Interviewer: What is the target, and where does the binder sit?

Designer: It is a cold-shock domain protein from Gammaproteobacteria. Our nanobody covers a patch of aromatic side chains, with acidic residues and lysines around it.

Interviewer: The target sequence is: MSKETGYINAFNDFKGFGFIRREKGKDVYFSIDDFETEVEFEAVSVGLQVAFLVKKEAKGPKAFCIEFS

The starting nanobody is: QLQLVESGGGLVQAGGSMRLSCAASGTYSLGTMGWHRQAPGKQRELVARIRGGRTSYDDSVKGRFTISRDNTKNTVYLQMNSLKVEDTAVYYCAAVLEPSGSTWDPIEYWGQGTQVTVSS

Folding the sequences together gives this model.
Amino acid sequence: MSKETGYINAFNDFKGFGFIRREKGKDVYFSIDDFETEVEFEAVSVGLQVAFLVKKEAKGPKAFCIEFS
Amino acid sequence: QLQLVESGGGLVQAGGSMRLSCAASGTYSLGTMGWHRQAPGKQRELVARIRGGRTSYDDSVKGRFTISRDNTKNTVYLQMNSLKVEDTAVYYCAAVLEPSGSTWDPIEYWGQGTQVTVSS
């Protein structure tokens, strides 16, 4: 159970969705609902560093248990 | 196809109140719903949004406007108090259909808009 690290590469704040870029592999989709603790819309911005777990889904990798690092 | 119908707009005196409603058709599972506005000659701007228990407001309306949602009716409301002339705009309802198919990009739907005019 090891978290990966990366940074928020894209975020649409109205939609509440974005992508995390990591050093290796595909960008990882996330929802604002996937943070380990509830965060406000304004707390999420492009460039912030995050740690997260990855779940493979049919559409591609999805992040969960996300935390700022 | 999801349709959003706004109602409640009109003419109001400065300092007054008005409540906008936006009803979504069908039984869709919606994520974020919200309101944008566009004044003549300006870009459309976010006013307020709601997703689950989260709400967020533009600074210019904070403390005066309240967004709320009735999930049993798939309806979002904007209560506007202490209205100012600068609040005059066409107000658009927007809603996000959660992704369920082949892409991660959620579809954003818009109403046709309702005019709010605040007179001094």

Numbering runs sequentially along each chain, without an antibody scheme. How should I take your answers?

Designer: As informed guesses: the structures and the effects on binding are all computed, not measured. Each round modifies the best design so far and is compared with it.

Interviewer: In what direction, if any, would V96Q+P106E move binding?

Designer: Downward, by prediction, with no reliable pose. In CDR3, V96 rests against target F14 and K15, while P106 touches target K15 and F17 and hydrogen-bonds to that lysine through its backbone. Polar replacements probably suit this packing poorly, though neither can be blamed alone.

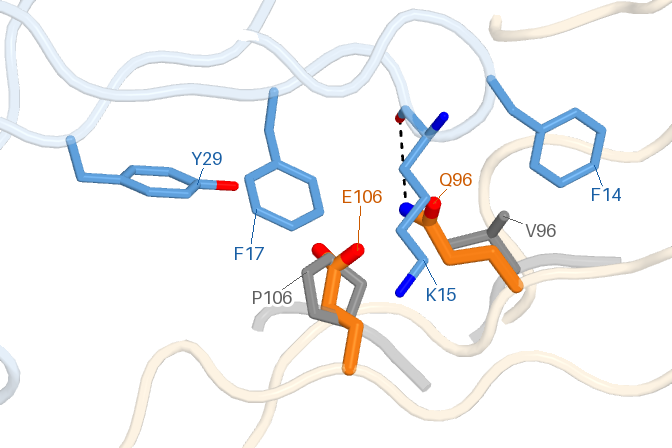
V96Q+P106E near target F14, K15 and F17, with old side chains gray, new ones orange and target residues blue. These views use one predicted model apiece and draw its polar contacts as dashes; the text goes by what most predictions agree on, which may be fewer bonds.

Interviewer: What happens to affinity with R51G+R54N?

Designer: Predicted affinity falls, and the pose becomes uncertain. Both CDR2 arginines form salt bridges with target D33, hydrogen-bond to its backbone, and lie against target I32 and F41. Glycine and asparagine presumably lack the reach to replace them.

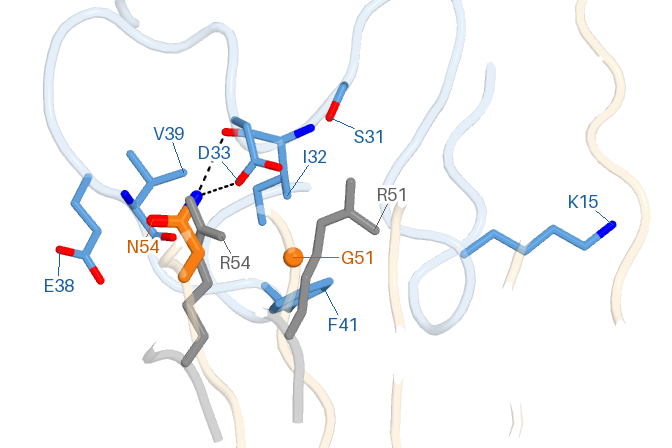
R51G+R54N near target I32, D33, E38 and F41.

Interviewer: Would D105E+E108Q beat the best design so far?

Designer: Most likely, yes, the prediction says, so both substitutions carry forward. E105 keeps the salt bridge to target K15 and, one carbon longer, also reaches target F17. Q108 touches target F14 as the glutamate did. The added packing may explain the gain, although binder W104 loses its contact with target F19 and its hydrogen bond to target K59.

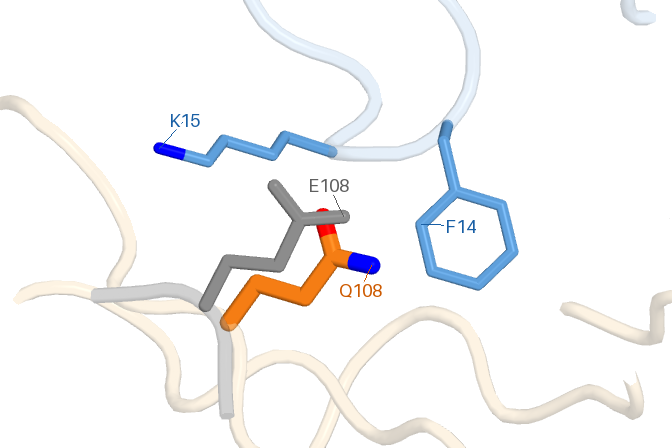
E108Q beside target F14 and K15.

Interviewer: Which way would R54D+V96E move binding?

Designer: Sharply downward in the model, leaving no dependable pose. R54D puts a negative charge where arginine paired with target D33, and V96E puts another where valine met target F14. Repulsion and charge burial are both plausible costs.

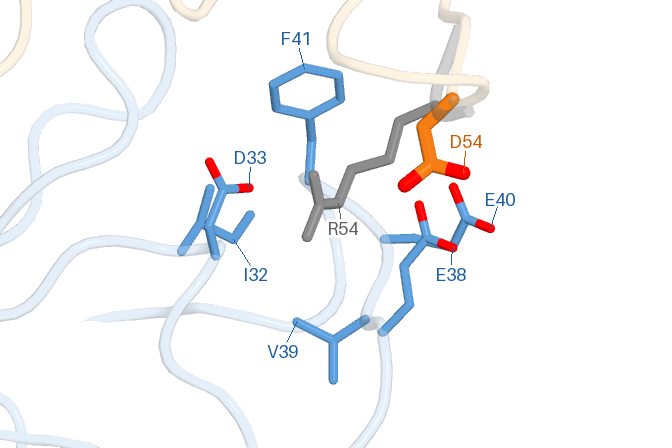
R54D laid onto the earlier pose, near target D33, E38 and E40.

Interviewer: How does affinity respond to T32F+R49T?

Designer: It is predicted to plunge, with no clear placement. T32, in CDR1, touches target F14 and hydrogen-bonds to its backbone; R49, in CDR2, pairs with target D13 and lies against target F14 and F41. Phenylalanine has no hydroxyl and may crowd the site, while threonine may be too short to span both rings.

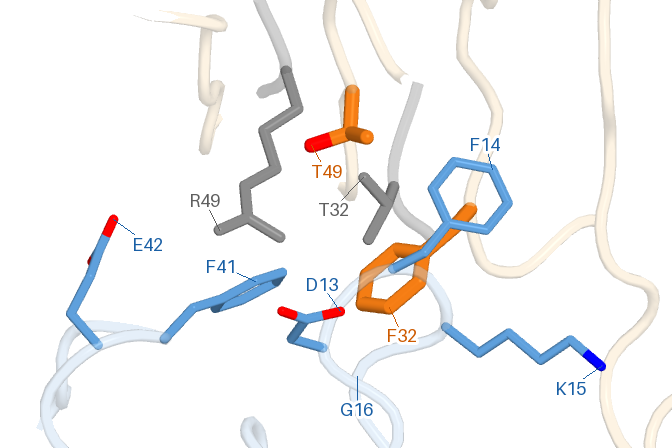
T32F+R49T near target D13, F14 and F41.

Interviewer: If built, would R49F+R51L bind better?

Designer: Probably not; it is expected to fall far short. No trustworthy pose emerges. Hydrophobic replacements cannot keep the salt bridges to target D13 and D33, or R51's hydrogen bonds to target K15 and S31, but this pair cannot tell us which loss matters.

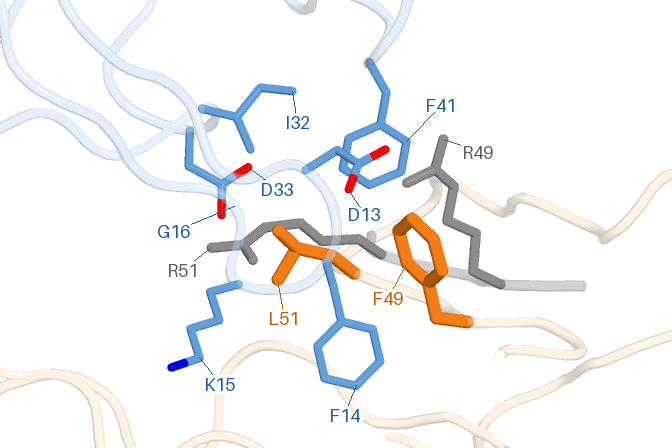
R49F+R51L near target D13, F14, D33 and F41.

Interviewer: Where would S102Y+W104Y take binding?

Designer: Predicted binding stays put, so neither is kept. Binder position 102 only grazes target K59 either way. Y104 retains tryptophan's packing against target Y29 and K59, loses target E57 and K62, and gains a hydrogen bond to the backbone of target G60. Those changes may roughly cancel.

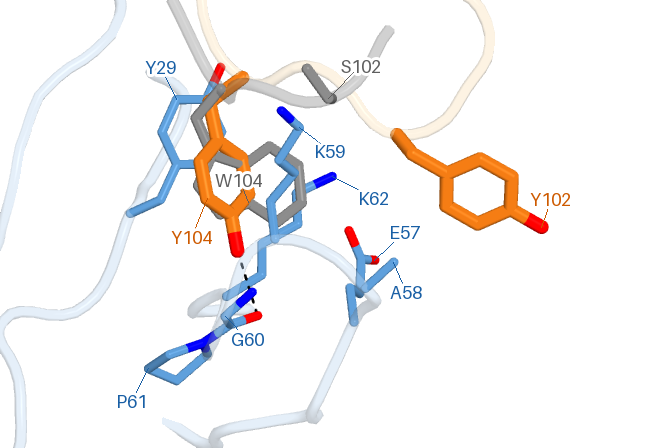
S102Y+W104Y near target Y29, K59 and G60.

Interviewer: What does R49M+R54F do to affinity?

Designer: Computed affinity holds steady, and the pair is set aside. M49 lies against target D13, F14 and F41, and F54 along target E38 through F41. Packing seems to compensate for the arginines' lost polar bonds, so neither charge looks indispensable.

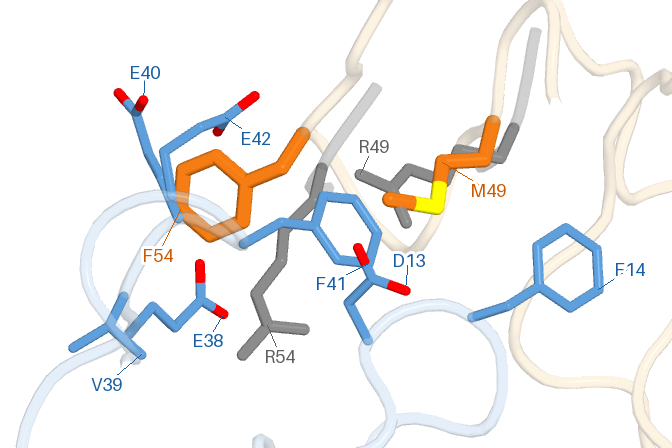
R49M+R54F near target D13, F14, E38 and F41.

Interviewer: Would P99N+Q108I outdo the best design so far?

Designer: Probably not; it is predicted to fall short. N99 loses proline's faint touch on target Y29, while I108 keeps target F14 and adds target K15. The contacts don't explain the drop; removing proline might loosen CDR3.

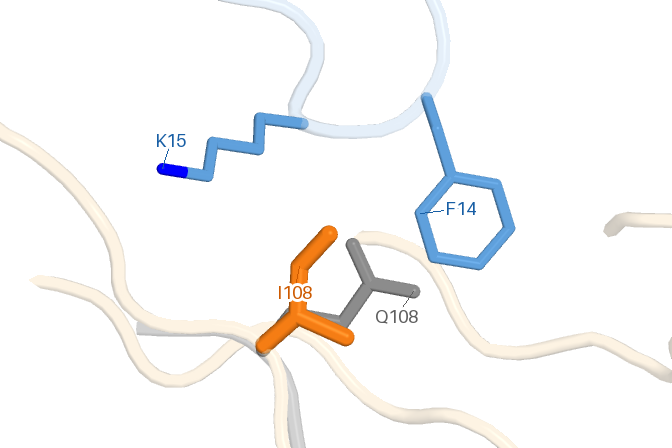
Q108I beside target F14 and K15.

Interviewer: In what direction would S102Y alone move binding?

Designer: Downward, in the model, and the pose is uncertain. Serine only brushes target K59, so lost contacts explain little. The ring may fit the loop awkwardly, though it is tolerated alongside W104Y.

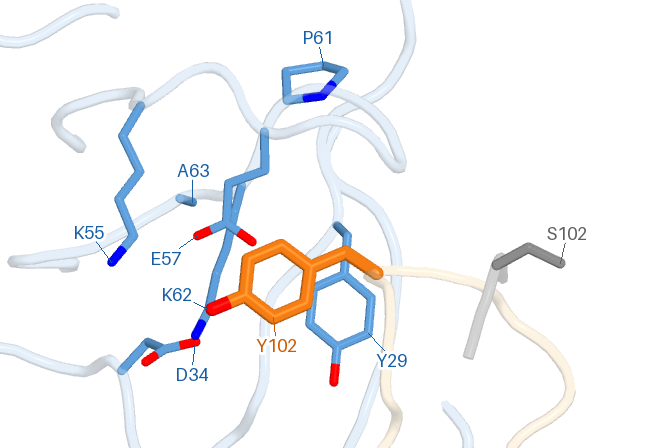
S102Y laid onto the earlier pose, near target Y29, E57 and K62.

Interviewer: What happens to affinity with Y28F+S102Y?

Designer: Predicted affinity drops steeply, without a settled pose. Binder Y28 has no consistent contact with the target, yet the pair fares worse than S102Y alone. Its hydroxyl might support the nanobody's own loop structure.

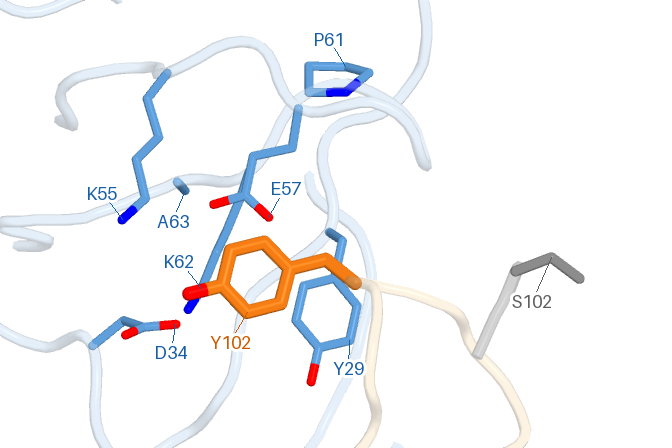
S102Y overlaid on the earlier pose, with target Y29, P61 and K62.

Interviewer: Would an S100W variant come out ahead?

Designer: Probably not; they are modelled as even, so serine stays. S100 barely reaches target K59, and tryptophan finds no lasting contact. Its large ring apparently has nothing to rest on.

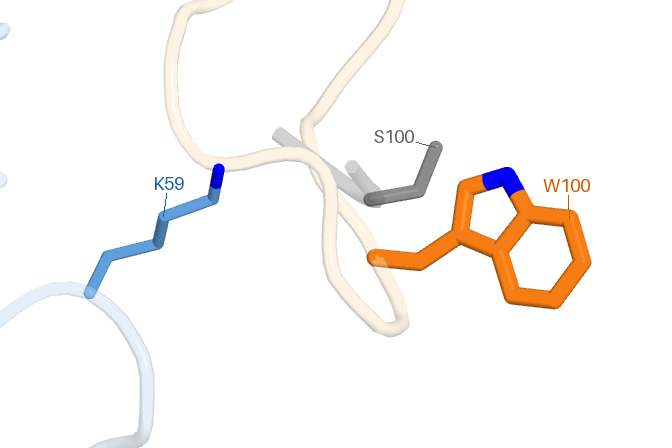
S100W near target K59.

Interviewer: Which way does binding go with R51I+W104Y?

Designer: Far downward, by prediction, with no reliable placement. W104 lies against target Y29 and K59, contacts that tyrosine kept in an earlier pairing. Suspicion therefore falls on losing R51, with its salt bridge to target D33 and its hydrogen bonds, though that substitution is not isolated.

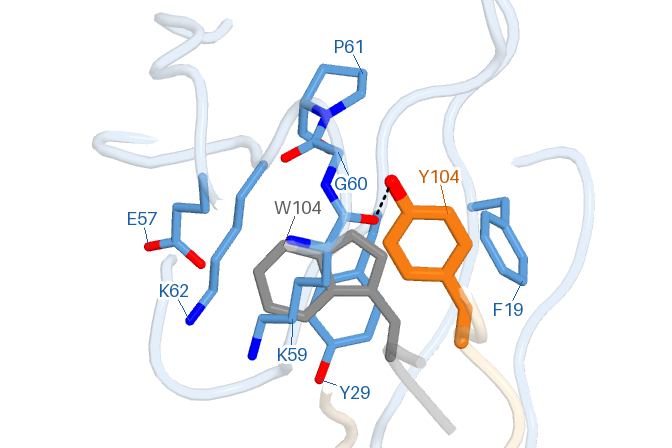
W104Y near target F19, Y29 and K59.

Interviewer: And affinity with R49F alone?

Designer: It is expected to hold steady, so the substitution is not adopted. Phenylalanine gives up the salt bridge but packs against target D13, F14 and F41. This suggests that the R49F+R51L drop comes from R51L or from the combination.

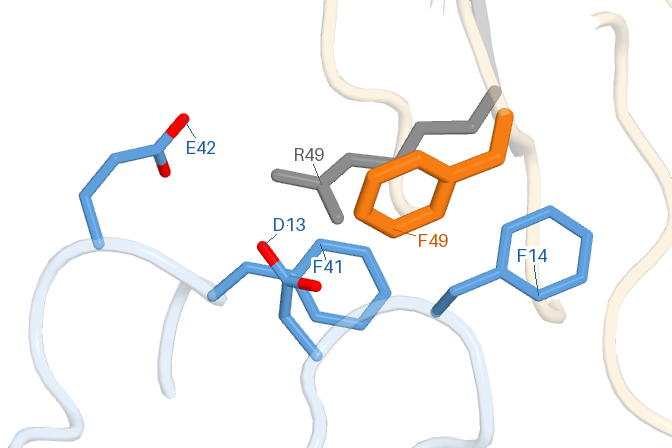
R49F near target D13, F14 and F41.

Interviewer: Would G101L+W104I beat the best design so far?

Designer: Most likely, yes; predicted binding improves and both are kept. L101, like glycine, only skims target K59. I104 holds target Y29 and K59 while releasing target E57 and K62. Binder T103 gains a backbone hydrogen bond to target K59, and binder P106 stops packing against target K15. The loop may settle better, but the credit cannot be divided.

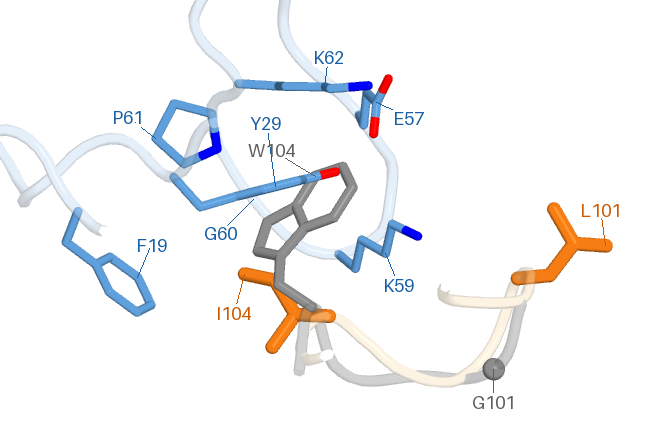
G101L+W104I near target Y29, E57, K59 and K62.

Interviewer: In what direction would R49M alone now move binding?

Designer: Upward, by prediction, and it carries forward. Methionine trades the salt bridge and hydrogen bond to target D13 for packing against it, and keeps target F14 and F41. Binder P106 also regains its packing on target K15. A flexible, uncharged chain may fit between those rings better than arginine or rigid phenylalanine. Its earlier tie involved R54F and a different CDR3, either of which could mask a benefit.

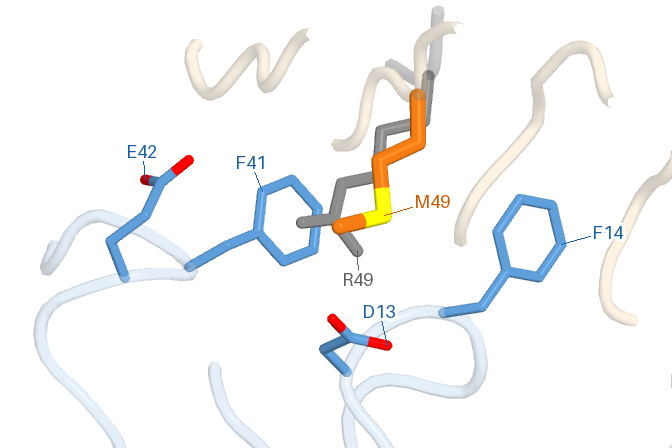
R49M near target D13, F14 and F41.

Interviewer: What happens to affinity when I104Y is introduced?

Designer: Modelled affinity is about unchanged, so isoleucine stays. Tyrosine keeps target K59 but loses target Y29. This position seems to accept several bulky side chains.

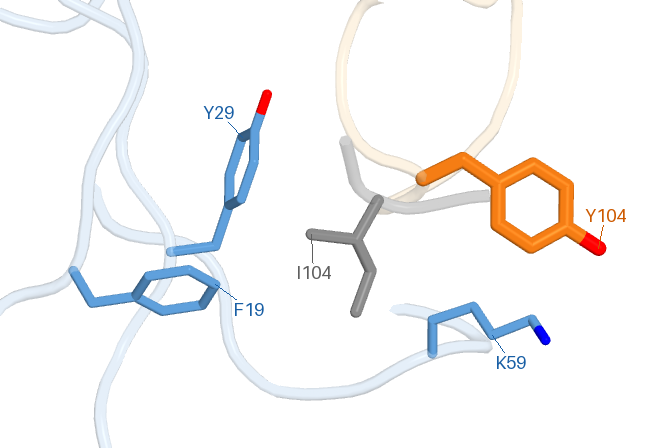
I104Y near target F19, Y29 and K59.

Interviewer: Assuming T32F+P106D were built, would it bind better?

Designer: Probably not; it is predicted to fall far short, with no credible pose. T32's hydrogen bond to target F14 and P106's packing against target K15 and F17 are both at stake. Each position has appeared in another losing pair, suggesting that both need a close fit.

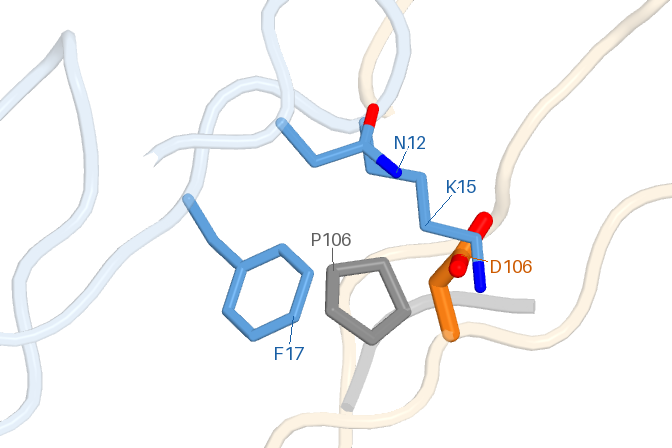
P106D laid onto the earlier pose, near target N12, K15 and F17.

Interviewer: Which design is best overall?

Designer: The one carrying R49M+G101L+W104I+D105E+E108Q. It is predicted to bind far better than the start, with a confidently modelled interface.

Its sequence is: QLQLVESGGGLVQAGGSMRLSCAASGTYSLGTMGWHRQAPGKQRELVAMIRGGRTSYDDSVKGRFTISRDNTKNTVYLQMNSLKVEDTAVYYCAAVLEPSLSTIEPIQYWGQGTQVTVSS

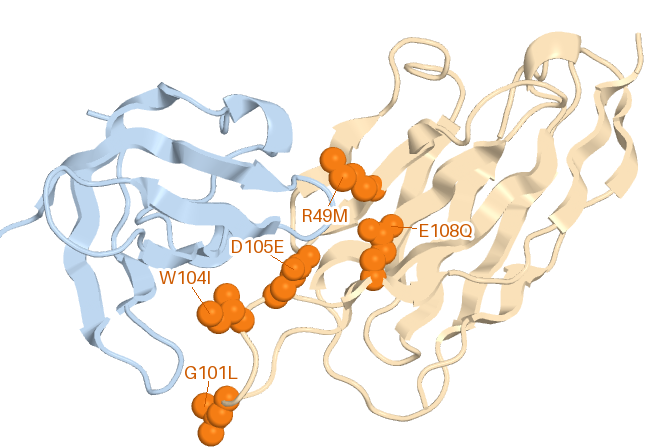
The final complex, with the target pale blue, the binder pale orange and side chains that differ from the start as orange spheres.

Interviewer: So what does this target want from a binder?

Designer: The predictions favor a snug, largely uncharged pocket around target F14, formed by binder T32, H36, L46, M49, A94, V96 and Q108. Methionine does best among the residues tried at 49. Beside that pocket, binder E105 and P106 hold target K15 and F17 with a long acidic side chain and a compact ring.

Near target D33, they favor arginine at binder 51: every variant replacing it loses, though always with a second substitution. Binder 54 seems to need a large side chain along target E38 and F41, either arginine or, alongside M49, phenylalanine. At target Y29 and K59, isoleucine at binder 104 suffices, with neighboring CDR3 backbone supplying hydrogen bonds.

Judging mostly from paired substitutions, the predictions discourage polar or acidic residues at binder 96 and 106, short polar ones at 54, and a bulky ring at 32. Adding rings at binder 100 or 102, which scarcely reach the target, brings no predicted gain and at 102 can do harm.